Redesigning a small helical binder against a bacterial ACT domain protein

Our target today is an ACT domain-containing protein from bacteria. ACT domains are common regulatory modules, and many of them bind amino acids or other small molecules. Here is the chain we work with.

Target sequence: MTVKQISIFVENKPGKLAELTEYLQQSQIDMRALSIAEAQDFGIVRIIVDDAYKTSCVLKEAGYVASITPVLAVEMPDEPGSLFKILKMLGDGGVNLEYMYAFLTRKKSTAYMVLRVENNEKALEVLNKNGIHTICQEALAKL

The site lies mostly on the target's strands. Its center is greasy: F9, V10, F42, I44 and V65. Around that sit charges of both signs, with acids at E11, D41, E98 and E118 and bases at R46 and R116. Small polar residues, S7, S67 and T69, fill in one side, and Q40 and D41 lie on a loop.

The binder is a minibinder of 81 residues, and it begins as this sequence.

Starting design: GAEALLDAARSLLREHFGNVKISASLTDDPEVRAFFEFSRARGMLAFVFRDRDGREVYERVNPNSPEDVARVIARARALAQ

Here is the predicted structure of the unmutated complex.
């Protein structure tokens, strides 16, 4: 059970990121999670949204280069040590983590994290065996 | 042209930095495919390196800039350490 991440490639020039975020706001696209990976002359903006296909179409209409990648969204207690436990169980299970980032929204004492792994099925097996719950795409709208 | 330069750079880096993965072809990873599209639209050659931890590092290079080529080679060397 995965969620859809949109990766958007932008030039690393002044104002380009603001232009993108303004466009998404004008298109009424709510970002549930956001991460920016910066390189020397470009950036990768990674977002989680409610409707990935609509958002991808909106981005392509404006000339952005974007892609959709299946990633994991995990639910964990919002307390010290929770993240370490997840990272340790993935490592012990032989799952390599490429990157991670947090959701902008929290609930009570629960935090939500995006995990990008090379093998989603293997990661899901490890997480489920250890009682870690994942979120499906349809549940994102309730956050 | 650009394909021959890419092939030469790929061979050189693989020969000298055995744990650096270089990809210039289509892959199963939609993000990598989009990166290649984004880079080609700007006349750039795209590389995906794999560092010592196995993590992918995205790079692109202006093939008409010797300085930029030297930068990417230095980057690959650093990632291999």
């Amino acid at each position: 059970m995965t969620v859809k991440q949109i990766s958007i490639f932008v030039e690393n020039k002044p104002g380009k990121l603001a232009e993108l975020t303004e466009y998404l706001q004008q298109s009424q696209i709510d970002m549930r999670a956001l991460s920016i990976a910066e390189a020397q002359d470009f950036g990768i903006v990674r977002i989680i949204v409610d409707d990935a296909y609509k958002t991808s179409c909106v981005l392509k209409e404006a000339g952005y280069v974007a892609s959709i990648t299946p990633v994991l969204a995990v639910e964990m207690p919002d307390e010290p040590g929770s993240l370490f436990k997840i990272l340790k169980m993935l490592g012990d299970g032989g799952v390599n983590l490429e990157y991670m980032y947090a959701f902008l929204t929290r609930k009570k004492s629960t935090a939500y994290m995006v995990l990008r792994v090379e093998n989603n099925e293997k990661a899901l097996e490890v997480l489920n065996k250890n009682g870690i719950h994942t979120i499906c795409q349809e549940a994102l709208a309730k956050l | 042209g650009a394909e021959a330069l890419l092939d030469a750079a790929r061979s050189l880096l693989r020969e000298h930095f055995g744990n650096v993965k270089i990809s210039a072809s289509l892959t199963d990873d939609p993000e990598v495919r989009a990166f290649f599209e984004f880079s080609r639209a700007r006349g750039m050659l795209a590389f995906v390196f794999r560092d010592r931890d196995g993590r992918e590092v995205y790079e692109r290079v202006n093939p008409n800039s010797p300085e930029d080529v030297a930068r990417v080679i230095a980057r690959a060397r650093a990632l291999a350490q």

In the starting model, the binder's helix 2 covers the greasy center with A34, F35 and F38, while Y58 on strand 2 joins in on F9, F42 and I44. Charged residues work the rim: D29 pairs with R116, E31 with R46, R42 with E11, R50 with E118 and R60 with D41. R71, on helix 3, hydrogen-bonds to Q40.

Everything here, structures and binding outcomes alike, comes from computation; nothing was measured at the bench. Each design edits the incumbent, the best design so far, and replaces it only if it is predicted to bind better.

The first design is F38Y + A41Q + R60N. Under these edits, predicted affinity for the target holds about steady, so the incumbent stays. On helix 2, Y38 keeps the packing of F38 on F9, V10, F42 and V65, and adds a hydrogen bond to the backbone of V10 and E11. Q41 just reaches V65. On strand 2, N60 still packs on F42 but gives up the salt bridge to D41. Perhaps the new polar contact and the lost charge pair offset each other.

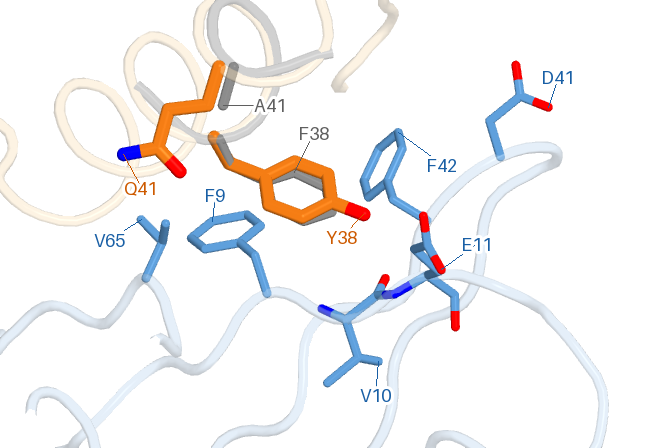
F38Y and A41Q in the binder, old side chains gray and new ones orange, with target residues F9, V10, E11, D41, F42 and V65 in blue. Only one of the repeated predictions is pictured each time, with dashes for its possible hydrogen bonds; some don't hold up in repeat predictions, and the text doesn't count them.

Next, F35W, in the middle of helix 2. The predicted binding outlook is negative: worse than the incumbent, which stays. W35 still packs on F9 and F42, just as F35 did. What disappears is next door, where Y58 loses its packing on F9, F42 and I44. A likely reading is that the bulkier tryptophan crowds the tyrosine out.

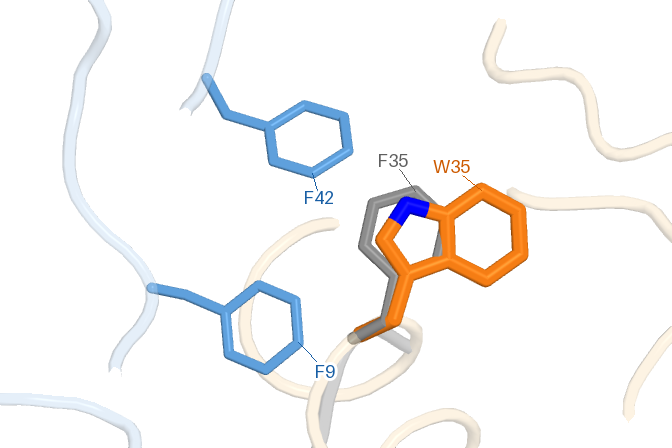
F35W in the binder, beside target residues F9 and F42.

Now M44V, in the loop after helix 2. This edit in the binder is predicted to weaken binding to the target, and it is dropped. M44 only grazes D41, and the shorter V44 doesn't reach the target at all. So slight a contact hardly accounts for the drop, and the contacts offer no fuller explanation.

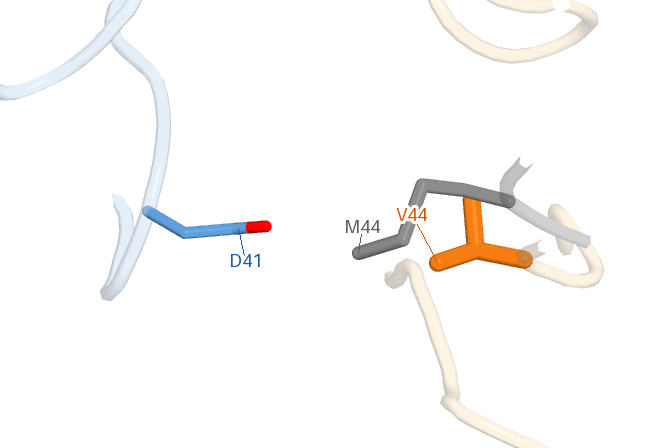
M44V in the binder, beside target residue D41.

The next design is E31V + R50E + R71F. Under these edits, predicted affinity goes down, and by a lot; the incumbent stays. E31 had bonded to S7 and paired with R46, R50 had paired with E118, and R71 had held Q40. The model gives no trustworthy placement for the new side chains. Still, R50E sets an acid where the target offers E118, so repulsion is a plausible part of the loss.

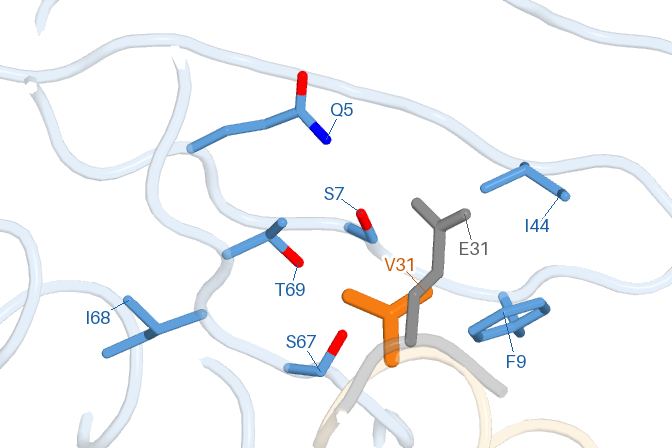
E31V laid onto the earlier design's pose, near target residues Q5, S7, F9, I44, S67, I68 and T69.

Then comes F38K + R50K + R71E. The predicted outlook is strongly negative, and nothing carries forward. Again the model can't place the variant reliably, so we reason from what was there. F38 sat against F9, V10, F42 and V65, and a charged lysine is probably a poor match for that greasy surface. The other edits may share the blame.

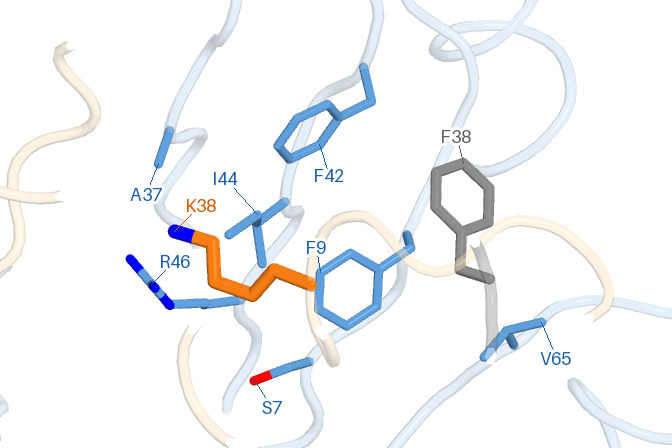
F38K laid onto the earlier design's pose, near target residues S7, F9, A37, F42, I44, R46 and V65.

Next, E31D + R55E + Y58F. Together these edits are predicted to weaken binding greatly, and the incumbent holds its place. R55, on strand 2, had only brushed L97 and E98; E31 and Y58 were both real contributors to the interface. With no dependable pose, we can't say which edit does the damage, though R55E does bring a negative charge toward E98.

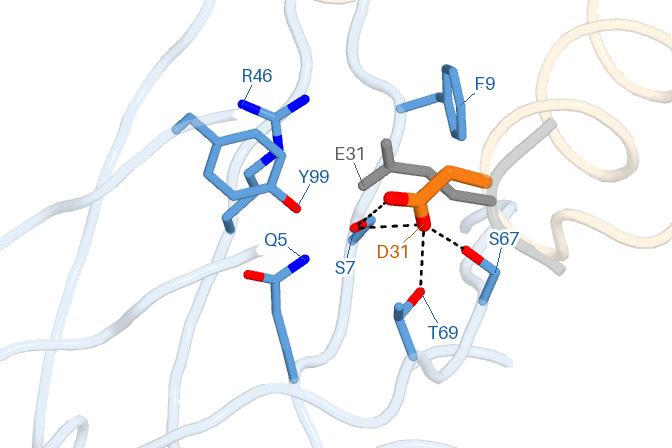
E31D in the binder, near target residues Q5, S7, F9, R46, S67, T69 and Y99.

Now D29Q + F35H + F38Y. Under this set, predicted affinity goes down steeply, and the incumbent stays. D29 had a salt bridge to R116, which a neutral glutamine can't replace. F35 had packed on F9 and F42, where histidine is smaller and more polar. The pose is too uncertain to divide the loss among the three.

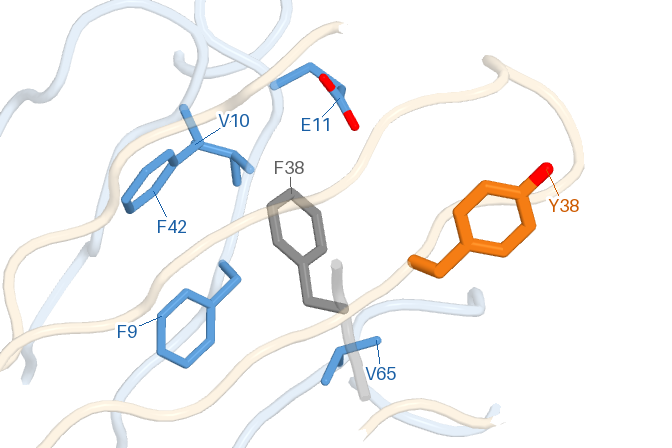
F38Y laid onto the earlier design's pose, near target residues F9, V10, E11, F42 and V65.

The following design spreads along helix 2: P30N + E37L + R42Y. Its predicted binding outlook is very negative, so it is set aside. P30 had touched S67 and I68 only lightly, E37 had packed on V65, and R42 had paired with E11. Tyrosine carries no charge to answer E11, which may matter, but the model leaves the new arrangement unresolved.

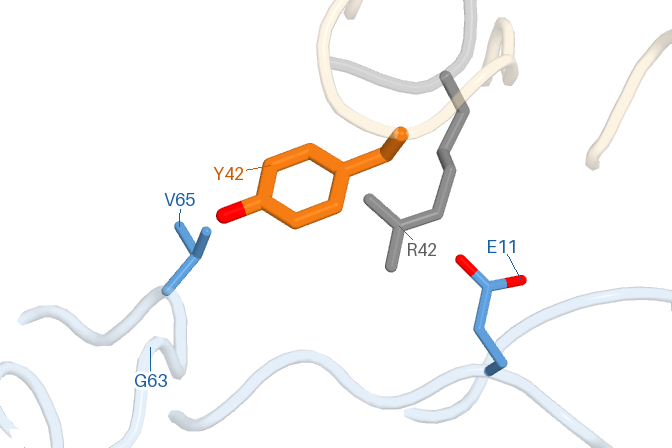
R42Y laid onto the earlier design's pose, near target residues E11, G63 and V65.

Next is E59L + R60N + A70R. This combination is predicted to strengthen binding to the target, and it becomes the new incumbent. Neither position 59 nor position 70 touches the target, before or after. N60 keeps its packing on F42 and loses the salt bridge to D41, but R71 now pairs with D41 and M44 packs on it. So the acid may still be answered, by a different arginine. Which edit brings the gain isn't separable.

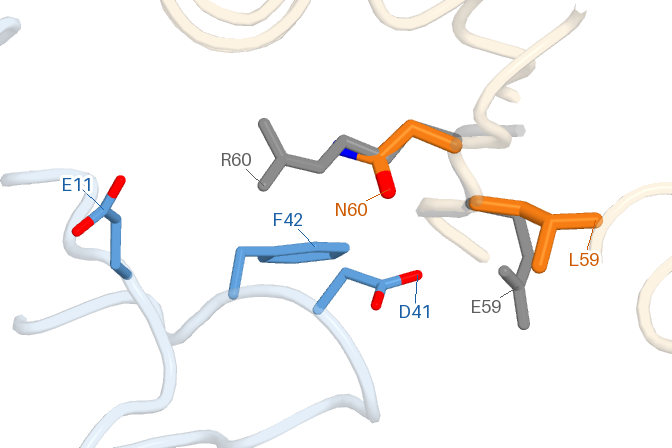
R60N and E59L in the binder, near target residues E11, D41 and F42.

On that new incumbent, E31D is tried alone. Under E31D, predicted affinity goes down sharply, and the edit is dropped. E31 had bonded to S7, packed on S7 and F9, and paired with both R46 and R116. D31 keeps the bond to S7 and gains S67 and T69, yet it loses the packing and both arginines. The charge is the same, so the shorter side chain is the likely culprit.

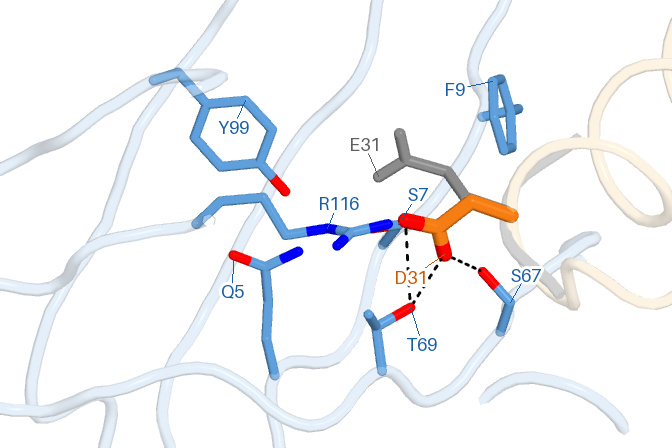
E31D in the binder, near target residues Q5, S7, F9, S67, T69, Y99 and R116.

Then F35Q + N60R + E67A, the middle edit restoring the original arginine. The predicted outlook is strongly negative, and the incumbent stays. No reliable pose emerges. F35 had been packing on F9 and F42, and a polar glutamine probably suits those aromatic rings poorly. E67, on helix 3, had no steady contact to lose.

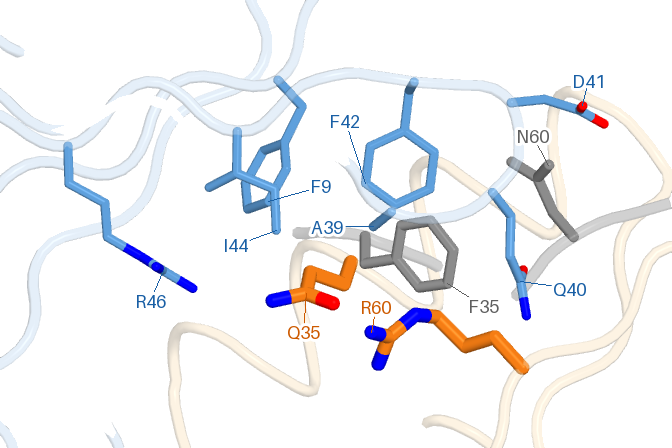
F35Q and N60R in the binder, near target residues F9, A39, Q40, D41, F42, I44 and R46.

Now a single edit on strand 2, Y58L. In the binder, it is predicted to leave binding about as is, so the incumbent stays. L58 only skims F9, F42 and I44, where the tyrosine had packed firmly. At the same time, E56 is no longer close to E98, a pairing of like charges. Relief there may make up for the thinner packing.

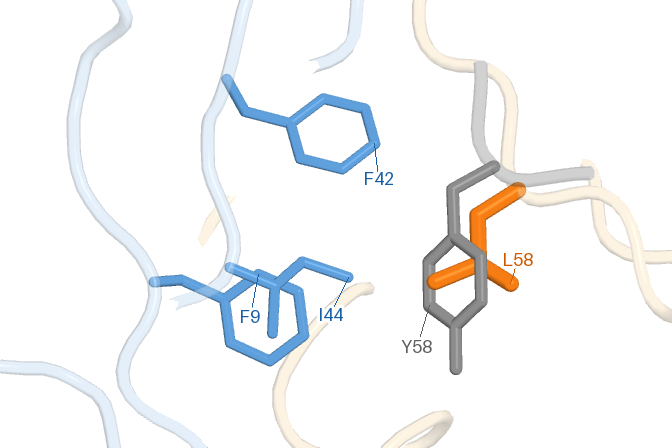
Y58L in the binder, near target residues F9, F42 and I44.

Next, A34Y + E56K + R71H. Under these edits, predicted affinity drops heavily, and nothing is kept. A34 is a small residue packed on F9, and a tyrosine there may simply be too big. R71 had been holding both Q40 and D41. E56K puts a base near E98, which looks sensible on charge, but the model can't place the set with confidence.

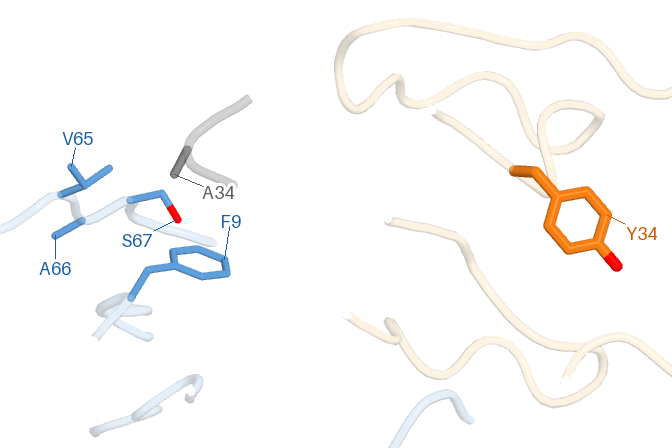
A34Y laid onto the earlier design's pose, near target residues F9, V65, A66 and S67.

A41Q now comes by itself, on helix 2. The predicted binding outlook is positive: better than the incumbent, so Q41 carries forward. A41 had no steady contact with the target, and Q41 brushes V65. The longer side chain may cover a little more of the surface, but so light a touch explains the gain only in part.

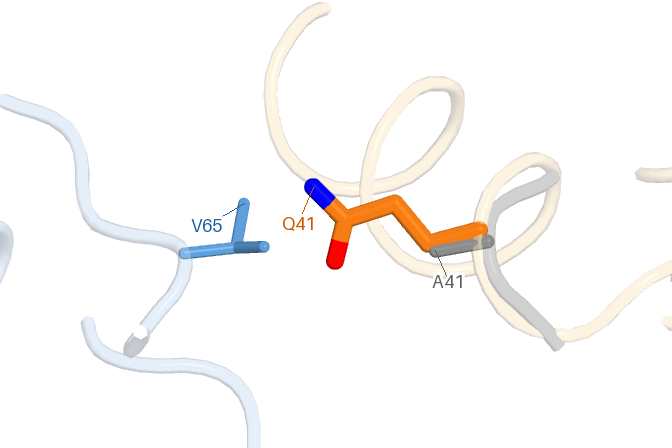
A41Q in the binder, beside target residue V65.

Next, E37A + F38W + Y58D. These edits in the binder are predicted to weaken binding severely, and the incumbent stays. All three positions had packed on the target: E37 on V65, F38 across the greasy center, Y58 on F9, F42 and I44. An aspartate facing that last group is a likely problem, but with no settled pose the edits can't be told apart.

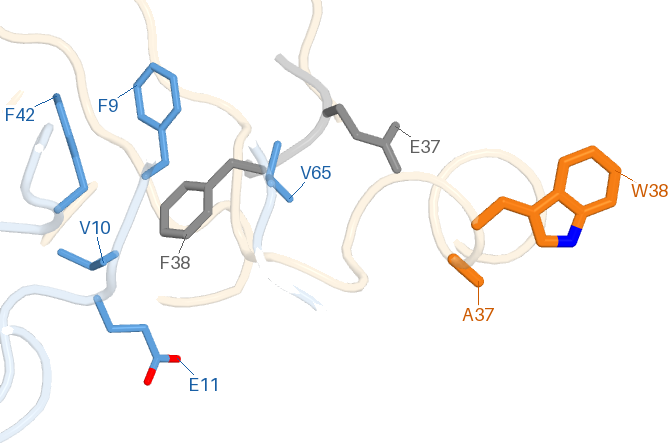
F38W and E37A laid onto the earlier design's pose, near target residues F9, V10, E11, F42 and V65.

Then A8E + A9L + F38Y. Under this trio, predicted affinity goes up, and the design becomes the incumbent. Positions 8 and 9, on helix 1, never touch the target. Y38 keeps its packing on F9, V10, F42 and V65 and adds a hydrogen bond to the backbone of V10 and E11. M44 loses its packing on D41. The tyrosine's hydroxyl plausibly helps, since it adds polarity without giving up the ring, but the helix 1 edits could contribute too.

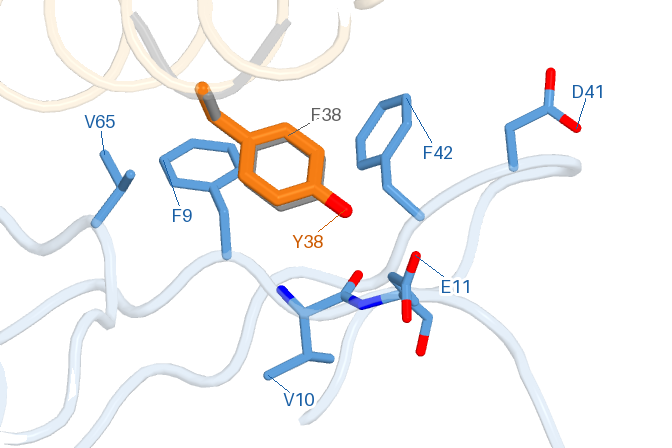
F38Y in the binder, near target residues F9, V10, E11, D41, F42 and V65.

Now E31N + Q41A + D68M. The predicted outlook is very negative, and all three are dropped. N31 bonds to S67 and T69 but loses S7, F9 and R46. A41 gives up the touch on V65. M68 packs on D41, where D68 had been an unfavorable like charge. Meanwhile D29 loses R116 and R71 loses D41. Losing the negative charge at position 31 is a likely contributor.

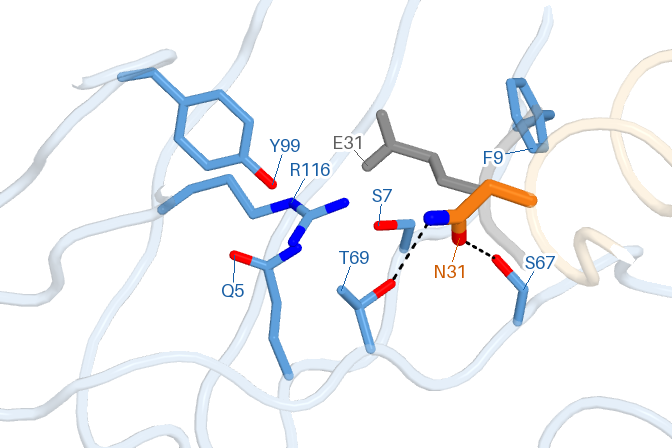
E31N in the binder, near target residues Q5, S7, F9, S67, T69, Y99 and R116.

And P30R + A34S + F35S, on helix 2. Together they are predicted to weaken binding by a wide margin, so the incumbent stands. F35 had packed on F9 and F42, and serine is too small and polar to fill that role well. P30 had made only light contact, and A34 had packed on F9. The model finds no dependable pose, so the shares stay unknown.

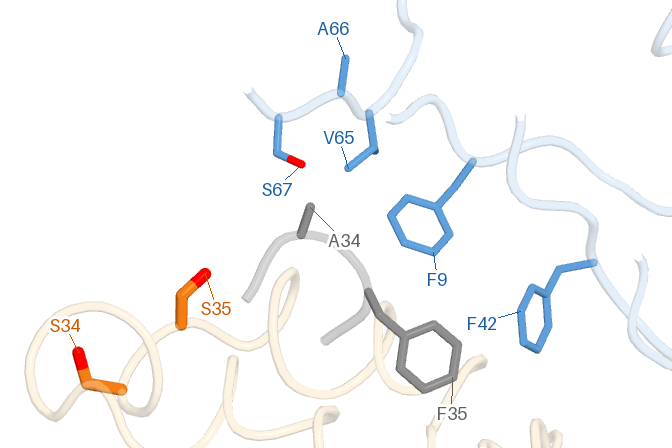
A34S and F35S laid onto the earlier design's pose, near target residues F9, F42, V65, A66 and S67.

That leaves the design with A8E, A9L, F38Y, A41Q, E59L, R60N and A70R as the best of the run, predicted to bind far better than the starting one.

Final design: GAEALLDELRSLLREHFGNVKISASLTDDPEVRAFFEYSRQRGMLAFVFRDRDGREVYLNVNPNSPEDVRRVIARARALAQ

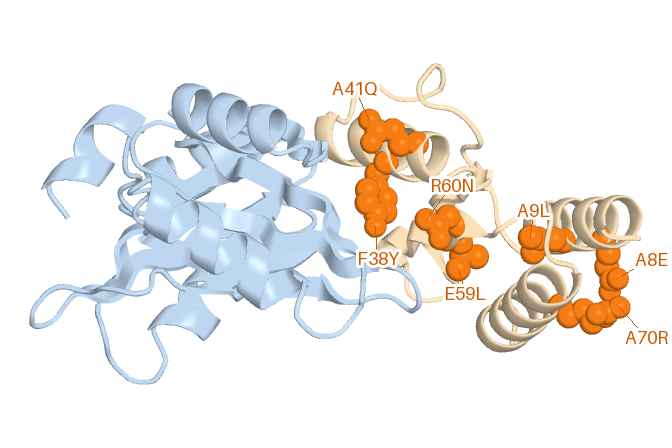
The whole final complex, target in pale blue and binder in pale orange, with side chains that differ from the start as orange spheres.

So what does this target want, as far as the predictions go? For F9 and F42, they favor a phenylalanine at position 35; tryptophan alone is worse, and the polar replacements all fall in failing groups. At 38 they favor an aromatic ring, with tyrosine in the best design, though it was never tested alone. Position 58 is more forgiving: tyrosine and leucine come out about even, while aspartate appears only in a poor combination.

Position 31 wants glutamate, with both its charge and its length. Aspartate alone costs a great deal, and every group that replaces this glutamate does badly. Glutamine at 41 is favored on its own, and methionine at 44 is better kept than cut to valine.

Around the rim, the model favors matching opposite charges: D29 to R116, R50 to E98 and E118, R71 to Q40 and D41. Edits at these positions came only in losing groups, so that advice is reasonable but not isolated. Asparagine at 60 is acceptable, at least with R71 near D41. What to avoid, then, is polar or charged side chains against the greasy center, extra bulk at 35, and acids facing the target's own acids.